The target was a HypC/HybG/HupF family hydrogenase formation chaperone from the Parcubacteria group, with the sequence: MCLTLPKKVIEIKENSVIVENHDGARQELKTIVDLAIGDFVISQRGIIIEIMDIEQAKEILNILQEQGGTI

Its site was a patch of strands and loops in which aliphatic side chains lay among polar and charged ones. The binder was a nanobody that began as: QVQLQESGGGSVQAGGSLTLSCAASGYTSNLLGSGWFRQAPGKENEGVAAIYVLYGRITYADSVKGRFTISRDNAKDTVYLRMNSLKPEDTAIYYCASIWDDDELGEPEMYWGQGTQVTVSS

Predicted starting complex, target first:
């Protein structure tokens, strides 16, 4: 399994959500749960396969930011 | 091809309890997660509860928290929704959904059941 970086939910749709990747790119993901704007998720091939703790997601993204400069 | 079969629906009085079941068959892959959605007349789909396999995370809608419990039988591919303290607003068709992964390809697929009616009278 190849895990991706946490993605932030920015838009809610009927059976899907729009997420924003760490680099700002957007994609639509299918979900088996209702989500809220601001939630963080892990996905594979267009499907959400895990919900990530918000503080854990922010910590991972902050580490990436420090090693690569500013986000 | 994965098939999902819901059961346990029916009619109860407000304050009552029901347990829904979702049995999976026909799979050749690993389960990644299962969940329940519901749709009441004139309303949009509402996610009710979900359980993910990888880290065991469980989520509930605010409207059912403390009253509903999702669980999975580790020995069987069956997911349950135990519904207590039912209210008339819980009346809906309840759908099971699941995500399965192929070990060889690692590509998840989502499946849905046919739905089971739950009616709660006041």
């Amino acid at each position: 399994m190849c895990l991706t970086l946490p993605k932030k939910v920015i838009e809610i749709k009927e059976n899907s959500v729009i997420v924003e990747n760490h680099d700002g790119a957007r994609q639509e993901l299918k979900t088996i749960v209702d989500l809220a704007i601001g939630d963080f998720v892990i996905s594979q091939r267009g499907i959400i396969i895990e919900i990530m703790d918000i503080e854990q997601a922010k910590e991972i993204l902050n580490i990436l930011q420090e090693q690569g400069g500013t986000i | 091809q994965v098939q999902l079969q819901e059961s346990g629906g029916g009619s109860v009085q407000a304050g009552g309890s029901l347990t829904l079941s979702c049995a999976a068959s026909g799979y050749t892959s690993n389960l990644l997660g299962s969940g329940w959605f519901r749709q009441a007349p004139g309303k949009e789909n509402e996610g009710v509860a979900a359980i993910y396999v990888l880290y065991g995370r469980i989520t509930y809608a605010d409207s059912v928290k403390g009253r509903f419990t999702i669980s999975r039988d580790n020995a069987k591919d069956t997911v349950y929704l135990r519904m207590n303290s039912l209210k008339p607003e819980d009346t809906a068709i309840y759908y099971c959904a699941s995500i399965w992964d192929d070990d060889e390809l690692g590509e998840p697929e989502m499946y849905w059941g046919q739905g089971t009616q739950v009616t709660v009278s006041s």

No nanobody described here was made or assayed, so all structures and effects on binding are predictions. Residues are numbered sequentially along each chain, not by an antibody scheme.

In the starting model, target I32 and V33 were covered by binder F37, A50, Y52, A97, I99 and M110. The CDR2 tyrosines Y52 and Y55 lay against target E50, while CDR3 reached target Q44, R45 and I47. Each candidate was built from the running best and compared with it, and its substitutions were carried forward only if it replaced that design.

The first candidate combined S34T in CDR1 with E107D in CDR3 and was computed to be neutral. Threonine, like serine, only grazed target I32. The shorter aspartate gave up the salt bridge to target R45, and binder M110 lost contact with target T31 and I47. That these losses were tolerated suggested that the salt bridge was not essential.

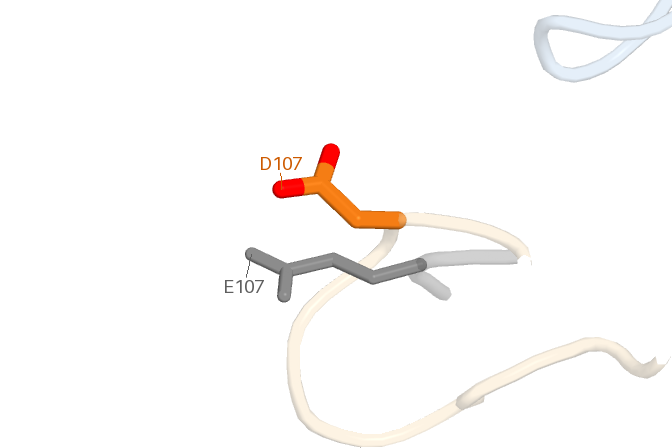
E107D, with the old binder laid onto the new pose, the old side chain gray and the new orange; target residues, blue in close-ups, are too distant to appear. The close-ups each come from a single predicted structure, whose polar contacts are dashed; only those that persist from model to model count as bonds in the text.

L105Y, in CDR3, made no appreciable computed difference. Neither leucine nor tyrosine kept a steady contact with the target, so the aromatic ring apparently had nothing to engage.

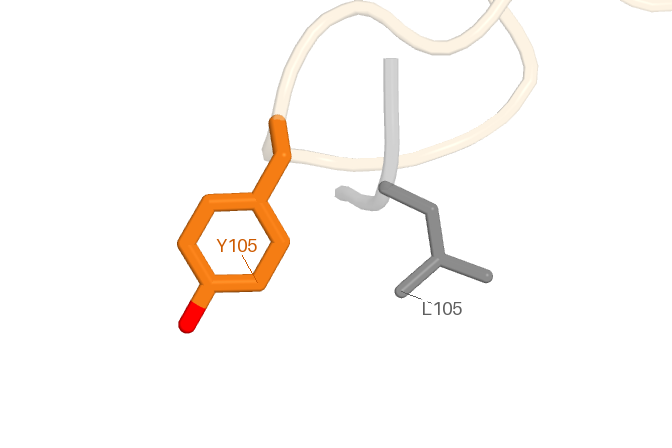
L105Y, with no target residue near enough to be drawn.

Pairing G35D in CDR1 with L105Y also left the prediction about level. Where glycine had scarcely reached target I32, aspartate rested against both I32 and V33, and binder R57 gained a hydrogen bond to target Q56. However, binder A50 came away from target V33, and binder Y52 from target I32, so gains and losses may have cancelled.

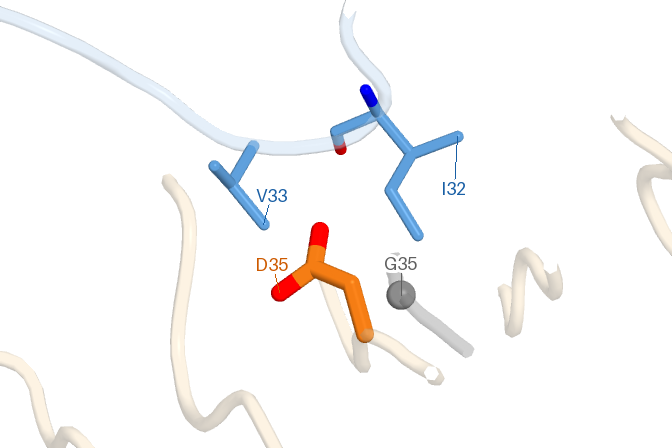
G35D beside target I32 and V33.

Two CDR3 substitutions, I99V and G106N, were together computed to be neutral. Valine, one carbon smaller than isoleucine, still met target I32 and I47. Asparagine preserved the hydrogen bond to target Q44, which came from the binder's backbone and did not directly involve a side chain. The starting design remained the running best.

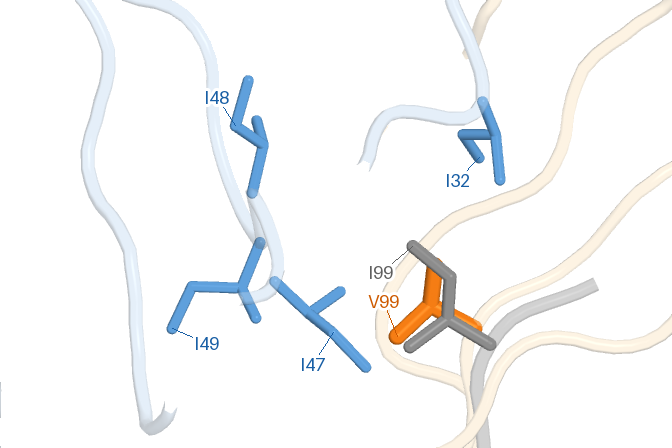
I99V among target I32, I47, I48 and I49.

The next candidate joined G35D and L105Y with R57T in CDR2; it was computed to be favorable and became the running best. The long arginine had only brushed target E50 to D53 and Q56. Threonine hydrogen-bonded to target E50 and the backbone of I51, and also lay against I51. Binder D35 again met target I32 and V33, while binder F37, A50 and Y52 each lost a contact there. Because the other two substitutions had been neutral as a pair, the gain pointed to R57T, whose short side chain plausibly held a hydroxyl close to the target strand.

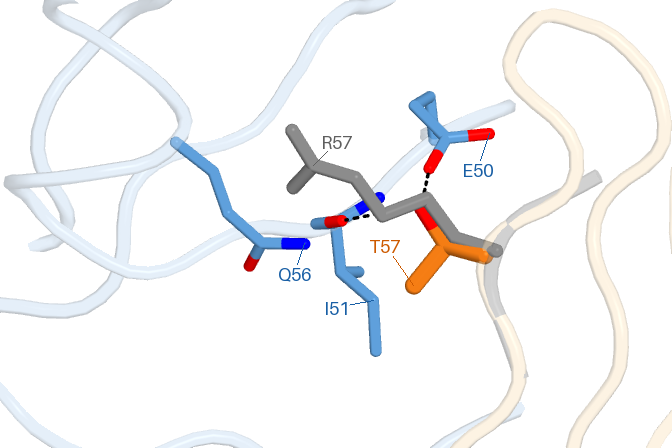
R57T near target E50, I51 and Q56, with the old binder laid onto the new pose.

Y52K, T57I and E107D were jointly computed to be strongly unfavorable. The variant could not be placed reliably on the target, so only the former contacts offered clues. Binder Y52 had spread its ring over target V33, I49, E50 and I51, a surface that a flexible, charged lysine would probably cover poorly, and isoleucine lacked the hydrogen-bonding hydroxyl of binder T57. The effects could not be separated.

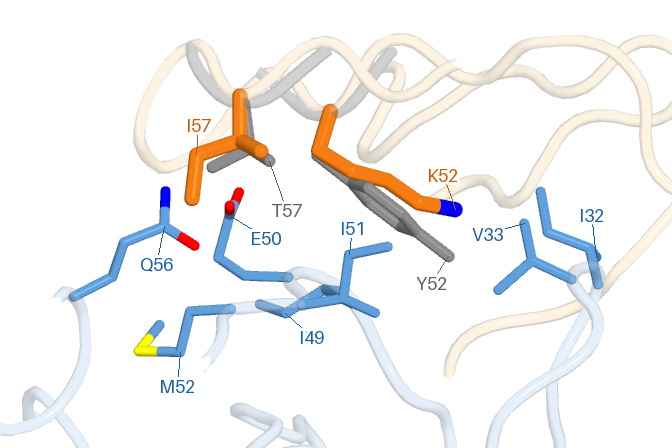
Y52K and T57I near target V33, I49, E50 and I51, with the variant laid onto the earlier design's pose.

For Y55Q, T57R and G106D, the computed effect was also strongly unfavorable, and no dependable binding mode emerged. Binder Y55 had lain against target I42, E50 and M52, binder T57 had bonded to target E50 and I51, and the backbone of binder G106 to target Q44. Losing the ring, the compact hydroxyl side chain or the flexibility of glycine could each have contributed.

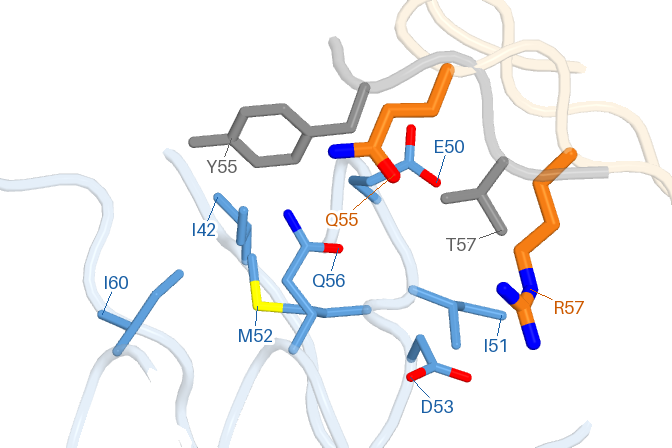
Y55Q and T57R with target I42, E50, I51, M52 and their neighbors.

A candidate carrying S34W, T57R and I99F was computed to be highly unfavorable. Its position on the target was too uncertain for contacts to be assigned. Binder S34 had been just within reach of target I32, and binder I99 had fitted against target I32 and I47. Two aromatic replacements may have crowded this region, although the loss of binder T57 was another possible cause.

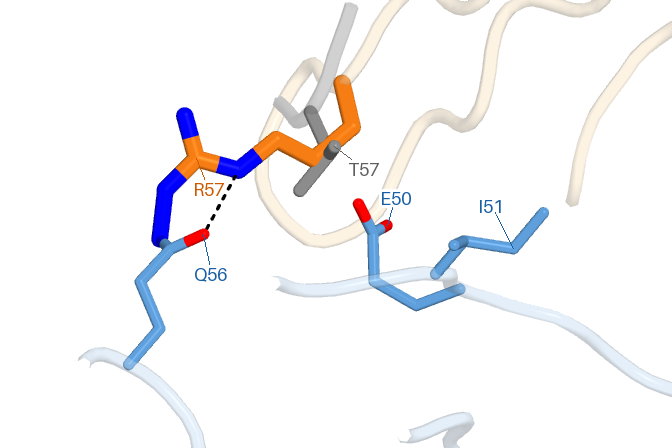
T57R beside target E50, I51 and Q56.

G33L, alone in CDR1, was computed to be favorable and was carried forward. Glycine had hardly touched target I32, whereas leucine lay against both I32 and V33. Binder W112 in the framework also came onto target I32, while binder Y52 left target I49. A nonpolar side chain where there had been none probably buried the target's hydrophobic loop more completely.

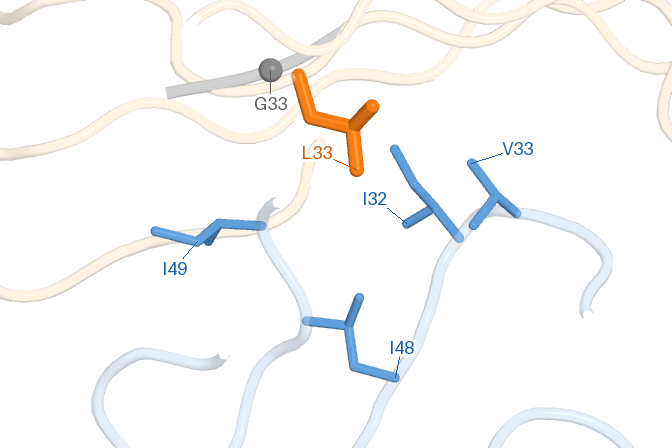
G33L among target I32, V33, I48 and I49.

The computed effect of S98D in CDR3 was negligible, and it was not retained. Serine and aspartate each made only glancing contact with target I32, which suggested a peripheral position. A new contact between binder L32 and target I49 brought no evident benefit.

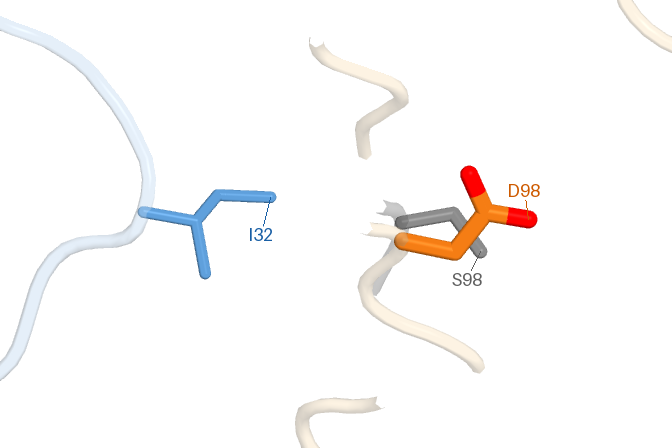
S98D beside target I32.

L33I was computed to be strongly unfavorable. Leucine had covered target I32 and V33; isoleucine kept I32 but exchanged V33 for I49. The two side chains are isomers, so shape was a likelier cause than hydrophobicity. Isoleucine branches next to the backbone and leucine one carbon farther out, which may have let leucine reach target V33 without crowding its own loop.

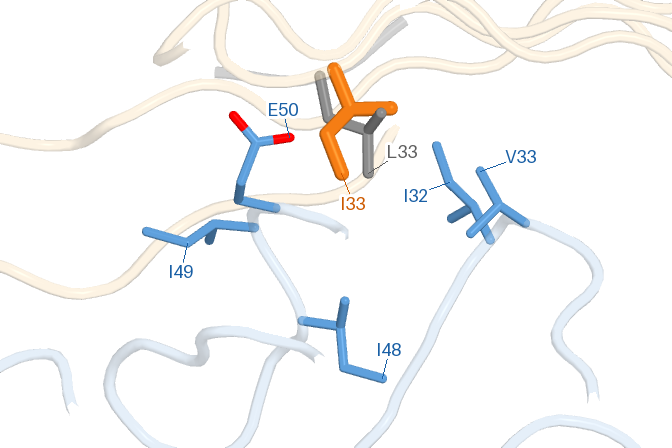
L33I among target I32, V33, I48, I49 and E50.

Combining Y52H with S98G had a large unfavorable computed effect and left the complex poorly defined. Binder Y52 had contacted target V33, E50 and I51, and the smaller, more polar histidine may have covered them less well. Binder S98 had little contact to lose, but glycine there could have loosened CDR3, so neither substitution could be blamed alone.

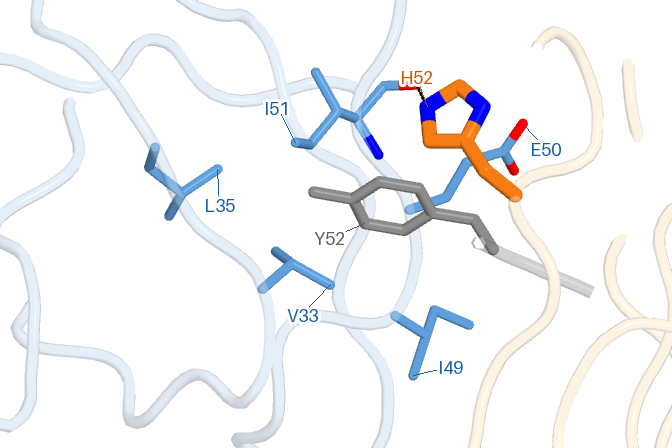
Y52H with target V33, L35, I49, E50 and I51.

T57Y and I99W were likewise computed to be strongly unfavorable, with no trustworthy placement of the binder. Both put large rings where compact residues had fitted: threonine against target E50 and I51, and isoleucine against target I32 and I47. Steric crowding at either position was a reasonable inference.

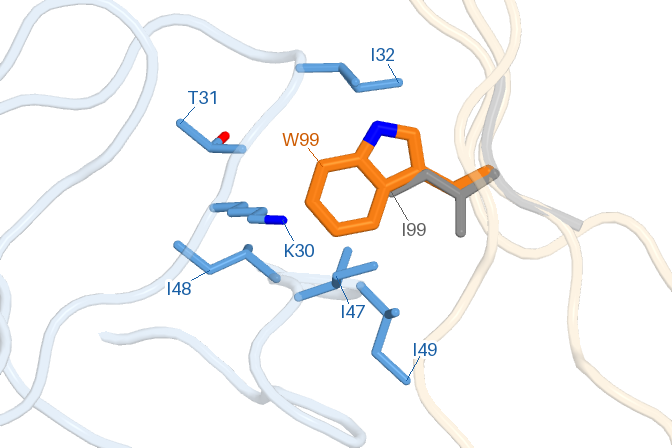
I99W near target K30, T31, I32 and I47 to I49, with the variant laid onto the earlier design's pose.

The candidate with L54Y, Y55G and E107D was computed to be unfavorable. Binder L54 had rested on target E50, which the new tyrosine only skimmed. Glycine at binder position 55 kept the backbone hydrogen bond to target E50 but lost the ring's packing. Aspartate this time retained the salt bridge to target R45, although binder P108 lost its contact with that arginine. Thinner packing around target E50 was a plausible explanation.

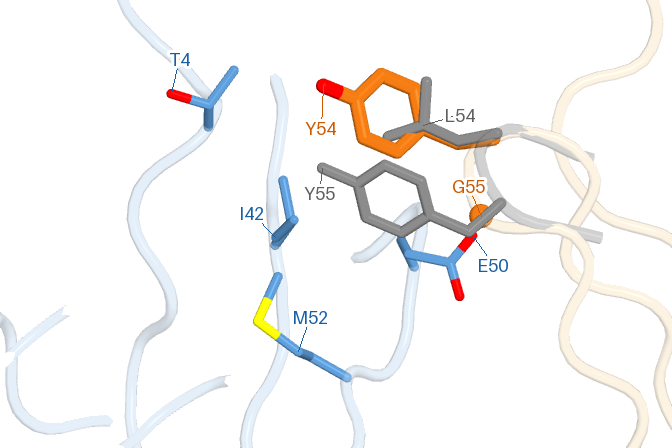
L54Y and Y55G with target T4, I42, E50 and M52.

Three CDR1 substitutions, L32Y, L33A and D35G, gave an unfavorable computed result. Tyrosine settled on target I49, which leucine had only approached, but alanine and glycine largely withdrew from target I32 and V33. Binder F37 made contact with that pair instead. The binder also lost the contacts of its G106, P108 and W112 with target Q44, I47 and I32, respectively, and the gains apparently did not compensate.

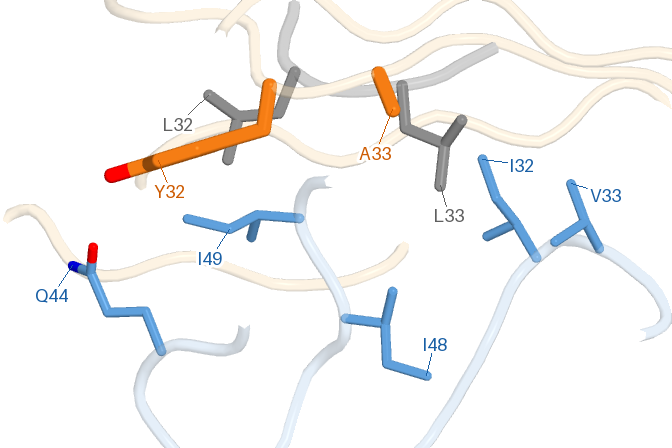
L32Y and L33A among target I32, V33, Q44, I48 and I49.

Together, L33T, Y55R and G106A were computed to be very unfavorable, and the binder found no convincing orientation. Threonine was smaller and more polar than the leucine that had covered target I32 and V33, and it shared isoleucine's branching next to the backbone. Arginine replaced a ring that had lain on target E50, and alanine may have restricted a backbone that had bonded to target Q44 and R45. Any of these could have mattered.

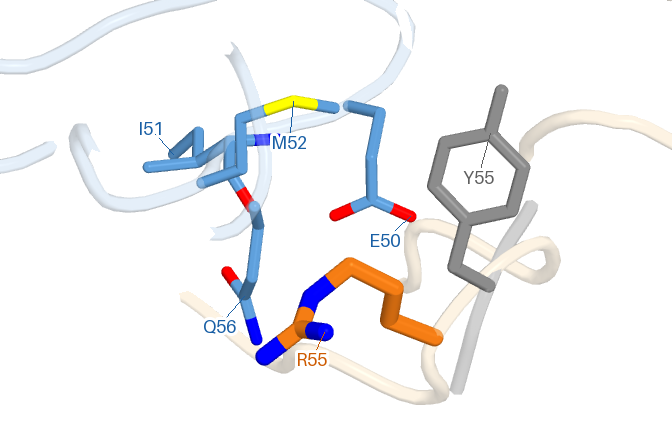
Y55R beside target E50, I51, M52 and Q56.

Y55F with I99V was computed to be favorable, and both entered the running best. Phenylalanine kept the backbone hydrogen bond and packing at target E50 and added target I42 and M52, nonpolar neighbors that may suit a ring without a hydroxyl. Valine maintained the contacts with target I32 and I47, and binder L32 gained target I49. The contacts hinted at Y55F, but neither substitution was tried alone.

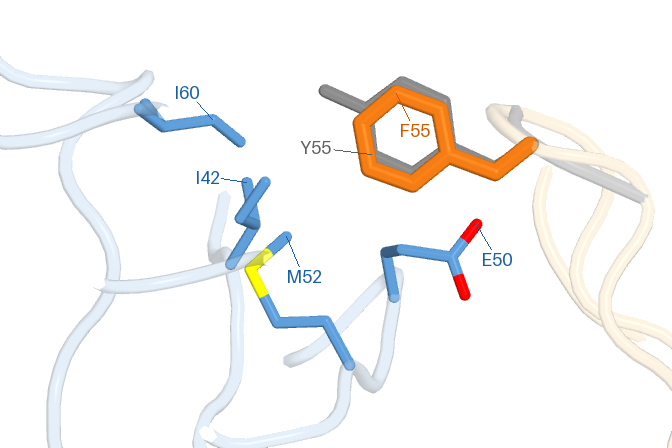
Y55F among target I42, E50, M52 and I60.

L32I, D35E and Y52F were computed to be strongly unfavorable as a set. The new isoleucine still met target I49, and phenylalanine added that residue to the tyrosine's former contacts. Glutamate remained on target I32 and V33, but its extra length brought its negative charge close to target D34. Binder G106 also lost its backbone hydrogen bond to target R45. Charge repulsion was a plausible cause, though a role for the missing tyrosine hydroxyl or the altered branching could not be excluded.

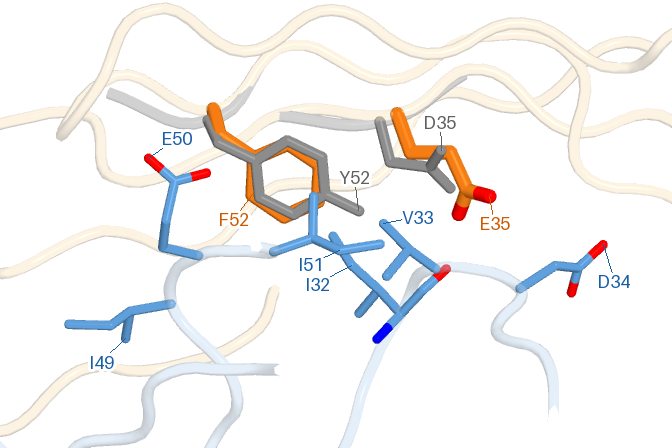
D35E and Y52F with target I32, V33, D34, I49, E50 and I51.

The best design overall carried G33L, G35D, Y55F, R57T, I99V and L105Y. It was computed to be far more favorable than the start, with moderate confidence in its modelled interface. Its sequence was: QVQLQESGGGSVQAGGSLTLSCAASGYTSNLLLSDWFRQAPGKENEGVAAIYVLFGTITYADSVKGRFTISRDNAKDTVYLRMNSLKPEDTAIYYCASVWDDDEYGEPEMYWGQGTQVTVSS

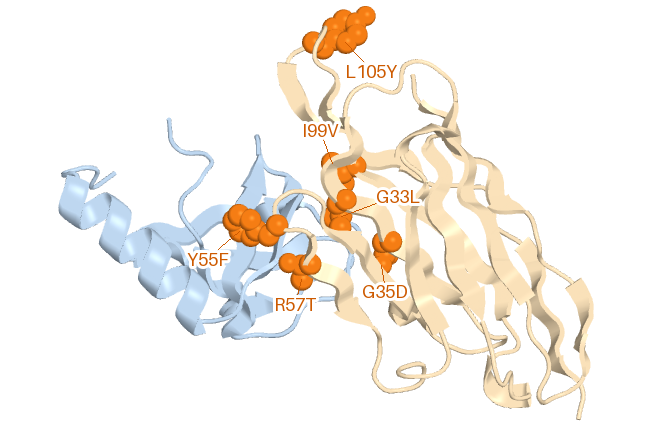
The whole final complex, with the target pale blue, the binder pale orange and the side chains that differ from the start as orange spheres.

Overall, the predictions favored a binder that enclosed target I32 and V33 while following the strand around target E50. At the hydrophobic loop, they preferred leucine at binder position 33 over both glycine and isoleucine, supported by binder A97, M110, W112 and a valine or isoleucine at 99. Along the strand, they favored a short hydrogen-bonding threonine at binder position 57, and the best design had tyrosine at 52, leucine at 54 and phenylalanine at 55. Backbone hydrogen bonds from binder G47 and G106 to target D34 and R45 completed the interface, while the changes S98D and L105Y mattered little on their own.

The clearest thing to avoid, on these predictions, was isoleucine at binder position 33. The other warnings came from combined substitutions and were less certain: aromatic bulk at binder position 99, larger residues at 57, replacement of the tyrosine at 52, loss of the ring at 55, and a longer acidic side chain at 35 reaching toward target D34.